User: Which surface of this SAM-dependent methyltransferase does my 72-residue minibinder cover?

Target: MSVSPHHPGATAPSTPDDLYVIPPPWDIGRPQRAFVSLGDSGVIRGRVLDAGCGTGEHTLMASALGLDATGIDLAVRALDIAEEKARARGRKVRFLCHDALELDGLGEQFDTVLDCGLFHVFAGEERIAYVDGLRSVLRPGGRYFMLCISDRERGAWGPVHNVTRDDINAVFADGWQIDSVGSSAIQISTDPGHVEAWLVATTRI

Starting binder: MTDEEQAALADDVFEIARRLWNEVPELTHLEFSFTYKFFKRRALSRRLGDEELQALGDATIEAAKALVRAKQ

Modelled complex:
């Protein structure tokens, strides 16, 4: 049985806020399980950047681990929600309206970068620019962890790119060590409950 | 970009969400959300002018329609 249409309220949105009445399915109100597991294992360390932070769950998770965390996104409304969550939870975090394709413009460096669902929206030269930017904001030995839709996912999700192992190998070919590429999942609030993903760990050389 | 220019671009980007909602009602919530996320990020990141934004929006709507047709 197919899932219900994307408009559970039935009326067209009148303002941008109407799009947040029902959150996007990947915004599950808690950190993705893959990132909870990374946090539990102790590999998320030092100053943390959450690239494409959305409404801020992974930034807040890093703060809850006692880390200095910054989240960036272009969607001002999502950042407003993230700031509200931070206040409600008593967390001191920084949220910035900043383009992940302009990471060198942050003017600072980090020990860990988290990416939950950002990489797979990039294509072509955007991927090169993004990965170059990651190098500019990570210290040597710093690590990048990403959760992205894998090519094992049978669903086609519009212009979002199902990422292959070859894609990962190509973008991290120079200046990086690929530590692991493992099968994982992005949890979602609608059927079937998840999409197939890669959890990728890399280290800047 | 000024705060005023960012707000104007955000309004124009939102209008594509309304078009997607109205013109492709067959999309599931997940499909709509991914499609809009992709469009929004590119529009905001590239600070697209009116002609380029319209072209990206039209392409986004057509990609969504193609997705629906492929399921039939």
């Amino acid at each position: 049985m197919s899932v219900s249409p994307h408009h559970p309220g039935a009326t067209a949105p009148s303002t941008p806020d109407d799009l947040y009445v029902i959150p996007p399915p990947w915004d599950i109100g808690r950190p993705q399980r893959a990132f909870v597991s990374l946090g539990d294992s102790g590999v998320i360390r030092g100053r943390v950047l959450d690239a494409g932070c959305g409404t801020g769950e992974h930034t807040l998770m890093a703060s809850a681990l006692g880390l200095d965390a910054t989240g960036i996104d272009l969607a001002v409304r999502a950042l407003d929600i993230a700031e509200e969550k931070a206040r409600a939870r008593g967390r001191k975090v920084r949220f910035l309206c900043h383009d992940a394709l302009e990471l060198d413009g942050l003017g600072e460096q980090f020990d860990t970068v988290l990416d939950c669902g950002l990489f797979h929206v990039f294509a072509g030269e955007e991927r090169i620019a993004y990965v170059d930017g990651l190098r500019s904001v990570l210290r040597p030995g710093g690590r990048y962890f990403m959760l992205c839709i894998s090519d094992r996912e049978r669903g086609a999700w519009g212009p979002v790119h199902n990422v292959t192992r070859d894609d990962i190998n190509a973008v991290f070919a120079d200046g990086w060590q690929i530590d692991s590429v493992g099968s994982s999942a992005i949890q979602i609030s609608t059927d079937p409950g998840h999409v197939e993903a890669w959890l990728v760990a890399t280290t800047r050389i | 970009m000024t705060d005023e220019e960012q707000a104007a671009l955000a309004d124009d980007v939102f209008e594509i969400a309304r078009r997607l909602w109205n013109e492709v009602p067959e999309l599931t919530h997940l499909e709509f959300s991914f499609t809009y996320k992709f469009f929004k990020r590119r529009a905001l990141s590239r600070r697209l002018g009116d002609e380029e934004l319209q072209a990206l929006g039209d392409a986004t709507i057509e990609a969504a329609k193609a997705l629906v047709r492929a399921k039939q």

Reply: The binder's first helix lies along the target's proline-rich N-terminal stretch. Its second crosses hydrophobic loops around target W26 and W157 and reaches an acidic edge. All structures and binding changes here are computed predictions, not measurements. Each variant is compared with the parent, the best design so far.

User: Binder P25 grazes target H6, while H29, E31 and K37 meet target P25, W157 and W26, respectively. Does P25T/H29Q/E31V/K37V leave affinity intact?

Reply: No, predicted affinity drops sharply, and no reliable pose emerges. Valine cannot make K37's hydrogen bond to the target G117 backbone, which may contribute.

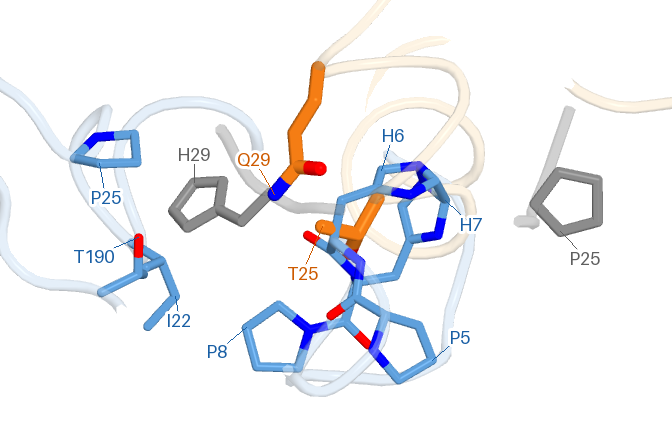
H29Q/P25T overlaid on the parent's pose near target H6 and P25, with old side chains gray, new ones orange and target residues blue. The close-ups each come from a single predicted structure, whose polar contacts are dashed; the text counts only contacts that most of the models share.

User: Binder W21 lies against target H6 and P13, T35 against P159 and L67 against A156, while R41 pairs with target E126. Which direction does affinity move with W21Q/T35F/R41F/L67M?

Reply: Steeply downward in the prediction, with the binder's placement uncertain. Losing tryptophan's broad ring is one plausible cause, though it isn't isolated.

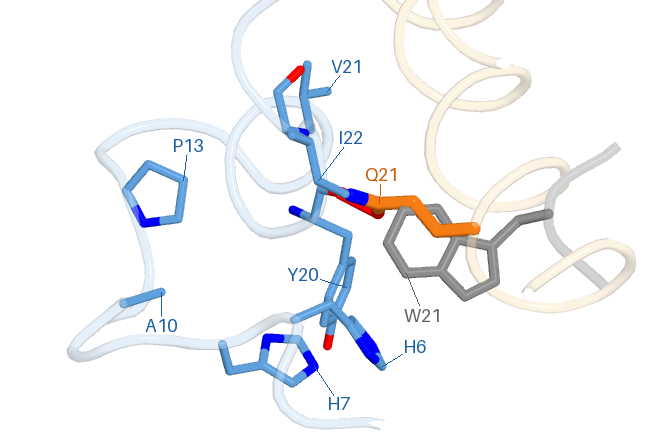
W21Q beside target H6, H7 and P13.

User: Binder F38 touches target V121 and P159, and R41 also leans on target V121 and F122. How would binding shift with F38I/R41L?

Reply: It is predicted to weaken greatly. Both side chains shrink in the same region, but without a trustworthy pose the cause stays open.

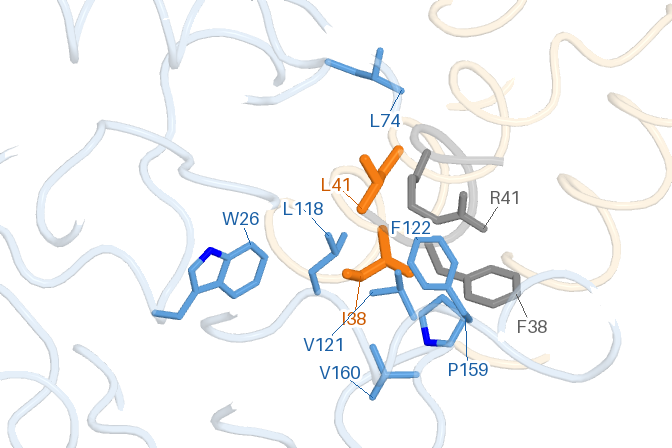
F38I/R41L near target V121, F122 and P159.

User: Binder K37 bonds to the target G117 backbone, and R46 pairs with target E126. Would K37R/R46W help or hurt?

Reply: Hurt, badly, according to the model, which finds no dependable arrangement. Arginine may fit lysine's site poorly, or the lost salt bridge may matter.

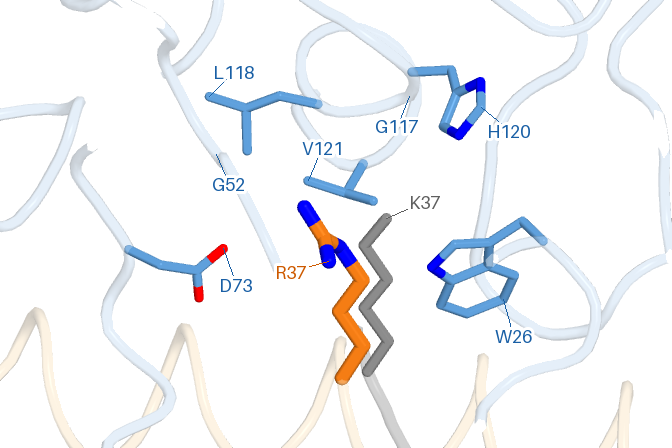
K37R among target W26, G117 and V121.

User: Binder F14 covers target P16 and L19, L27 bonds to target H6, and L30 and E31 share target W157. Does affinity survive F14L/L27Y/L30M/E31L?

Reply: No, computed affinity falls far. The new contacts are unresolved, so no single substitution can be blamed.

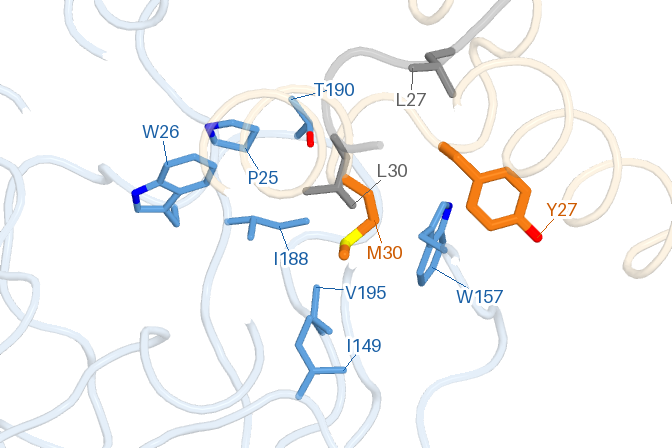
L27Y/L30M near target W26, W157 and I188.

User: Binder R18 hydrogen-bonds to the target P13 backbone, and L27 holds target H6 through its own backbone. Where does affinity go with R18E/L27F?

Reply: Far downward, in the model, with no settled pose. Glutamate cannot donate arginine's hydrogen bond, and phenylalanine might disturb the binder's loop.

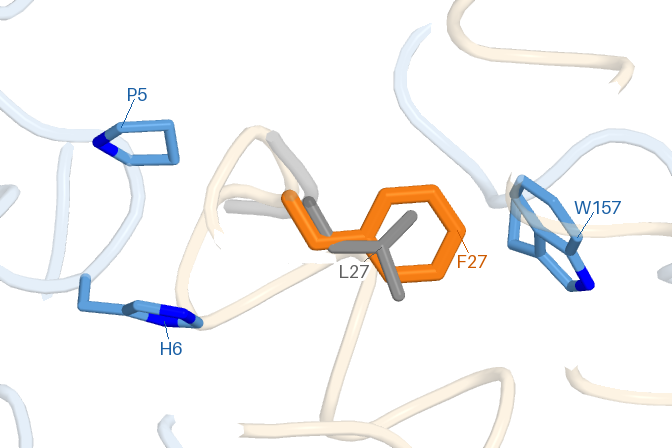
L27F near target P5, H6 and W157.

User: Binder W21 rests on target H6, which V24 and P25 only brush, and F34 sits among target W26, I149, W157 and V160. How would binding respond to W21S/V24S/P25T/F34I?

Reply: It is expected to weaken severely, and the complex is poorly defined. Removing aromatic rings from both helices may cost too much packing. The starting design remains the parent.

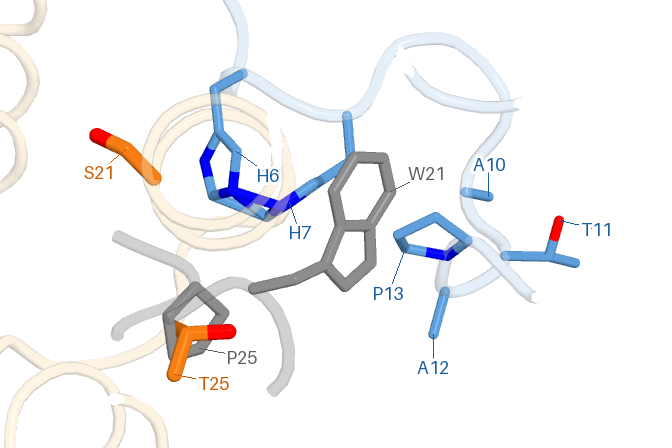
W21S/P25T overlaid on the parent's pose near target H6, A12 and P13.

User: Binder A10, in the first helix, has no lasting target contact. Would A10E help or hurt the interaction?

Reply: Help, the prediction says, and this becomes the parent. E10 lies against target A75 and hydrogen-bonds to the V76 and R77 backbone, while binder Q6 gains target L74 and C97. The carboxylate probably caps the start of a target helix, where exposed amides welcome an acceptor.

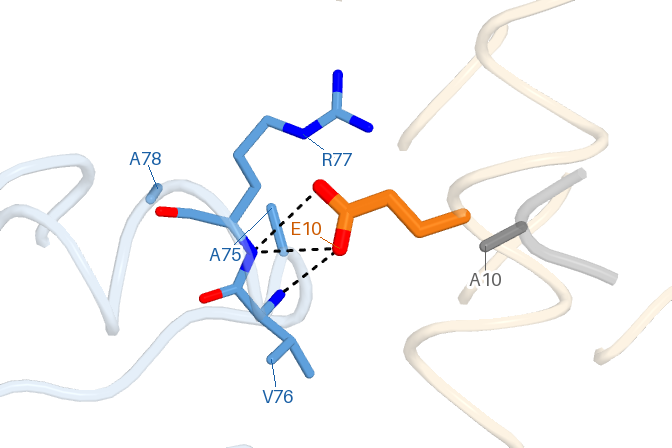
A10E beside target A75, V76 and R77.

User: Binder R18 now pairs with target D17, while E31, K37 and F38 touch target W157, W26 and P159, respectively. Does R18Y/E31L/K37R/F38I preserve affinity?

Reply: No, predicted affinity drops heavily. Y18 meets target T15, P16 and L19, and the other three keep their partners. However, the D17 salt bridge disappears, as do those from binder R46 and R47 to target E126 and E102, which may explain the decline.

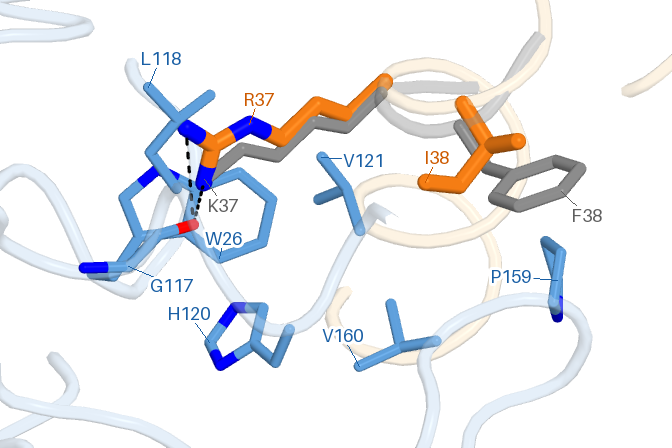
K37R/F38I near target W26, V121 and P159.

User: In the first helix, binder D3 has no stable partner and F14 touches target L19 and Y20. Which way does affinity move with D3R/F14A?

Reply: Upward, as modelled, and both carry forward. R3 rests on target V76 and forms a salt bridge with D80. A14 retains target Y20, which binder D11 now hydrogen-bonds, although binder L67 leaves target A156. The new charge pair, the reduced bulk or both could be responsible.

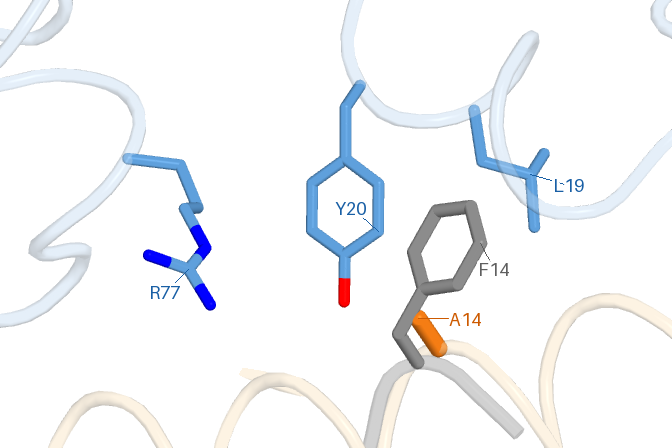
F14A near target L19, Y20 and R77.

User: Binder E10 holds the backbone of target V76 and R77. How would binding shift if the binder took on E10L?

Reply: It would likely weaken, by the prediction, so E10 stays. Leucine touches target R77 but loses the hydrogen bonds, and binder D11 releases target Y20. With alanine also inferior, glutamate's polar tip seems to matter more than bulk.

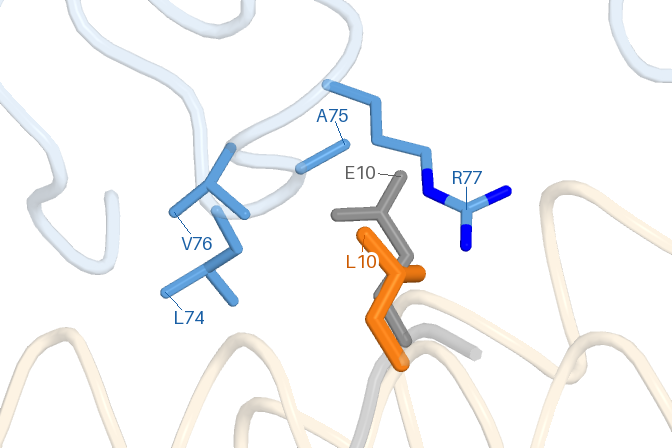
E10L beside target A75, V76 and R77.

User: Binder R41, in the second helix, spans target V121 and F122 and pairs with E126. Would R41N help or hurt?

Reply: Neither, really: predicted binding is similar, and the parent stays. Asparagine only skims that patch and loses the salt bridge, suggesting that R41's contacts are dispensable here.

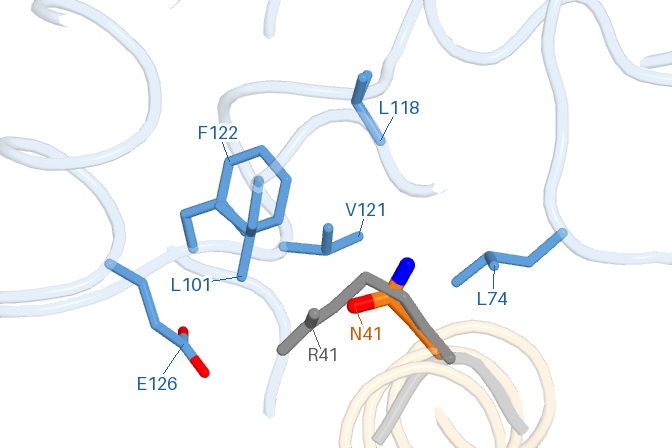
R41N near target V121, F122 and E126.

User: Binder Q6 bonds to the target L74 backbone, R18 now touches target P16, F34 occupies the pocket by target W26, and F38 meets target P159. Does Q6Y/R18V/F34L/F38G leave affinity intact?

Reply: Predicted affinity actually increases, making this the parent. Y6 lies against target L74 and C97, and V18 against target P13 through T15 and L19. L34 keeps the pocket contacts, G38 has no lasting partner, and binder W21 gains target L19 and I22. The first helix may seat better, but the credit belongs to the group.

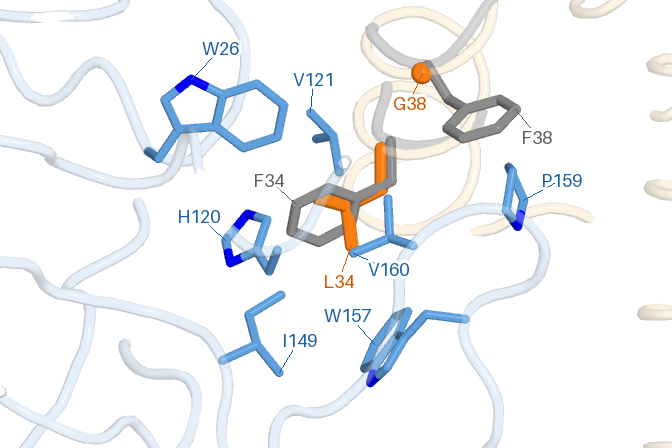
F34L/F38G near target W26, W157 and P159.

User: Binder E15, H29 and Y36 touch target P16, P25 and L19, respectively, and K37 reaches target W26, G117 and V121. Which direction does affinity take with E15F/H29I/Y36E/K37Y?

Reply: Computed affinity stays about where it is, so the parent is kept. F15 and Y37 preserve the old contacts, I29 adds target P5, H6 and T190, and E36 loses target L19. Gains and losses may cancel.

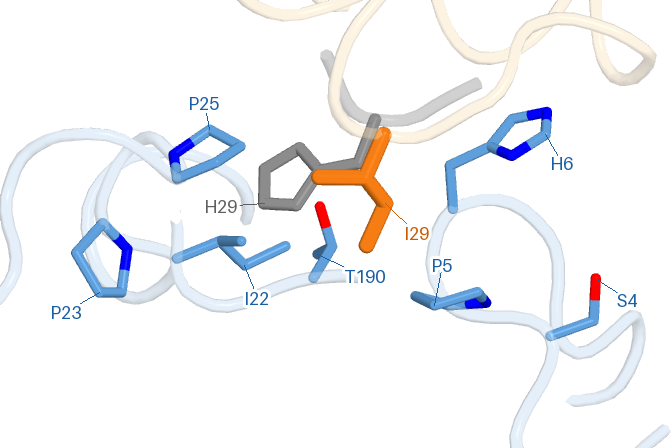
H29I among target P5, H6, P25 and T190.

User: Binder E26, in the loop, grazes target H6, while L34 contacts target W26, I149, W157 and V160. How would binding change with E26A/L34K?

Reply: It is predicted to hardly shift, and the parent stays. A26 brushes target P5, and K34 keeps only target W157 and V160. New hydrogen bonds from binder E31 and T35 to target W157 may offset the lost packing.

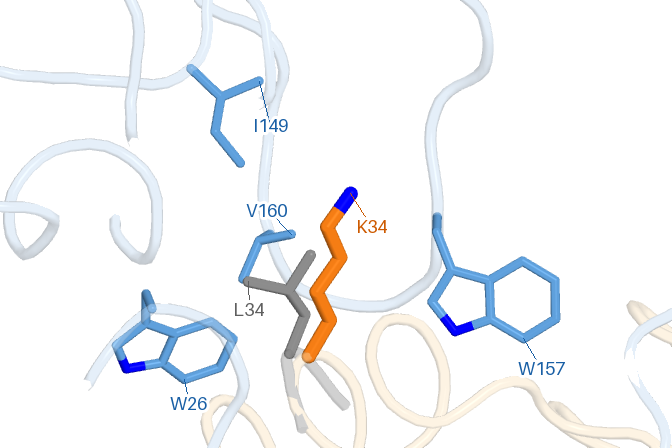
L34K among target W26, I149, W157 and V160.

User: Which design is best overall?

Reply: The one carrying D3R/Q6Y/A10E/F14A/R18V/F34L/F38G. Its predicted binding is far better than the starting design's, and its interface is modelled with confidence.

Sequence: MTREEYAALEDDVAEIAVRLWNEVPELTHLEFSLTYKGFKRRALSRRLGDEELQALGDATIEAAKALVRAKQ

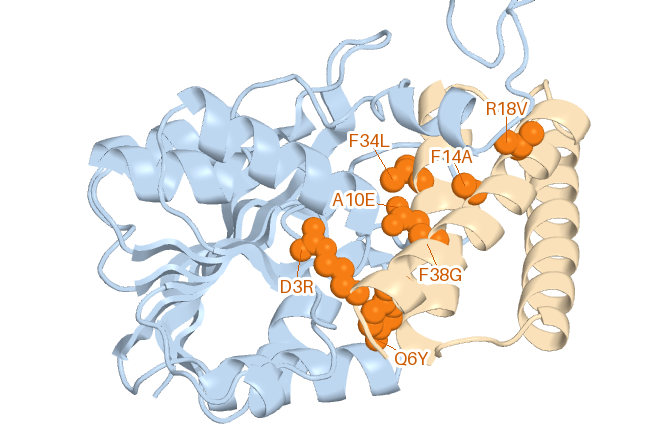
The final complex, with the target pale blue, the binder pale orange and substituted side chains as orange spheres.

User: What does this target want from a binder?

Reply: The predictions favor a first helix anchored around target V76. The clearest preference is glutamate at binder position 10, accepting backbone hydrogen bonds. With support only from combined substitutions, they also favor arginine at 3 facing target D80 and E83, tyrosine at 6, and smaller residues at 14, 18, 34 and 38.

In the best model, binder W21 covers the target's N-terminal stretch, hydrophobic L30 and L34 meet target W26 and W157, K37 bonds to target G117, and R46 and R47 pair with the acidic edge. Binder position 41 tolerates asparagine, while lysine at 34 and tyrosine at 37 are tolerated in combinations.

The predictions argue against alanine or leucine at binder position 10. They also disfavor the combinations that make W21 small and polar, L27 aromatic, E31 hydrophobic, K37 an arginine or F38 an isoleucine, although none of those substitutions is assessed alone.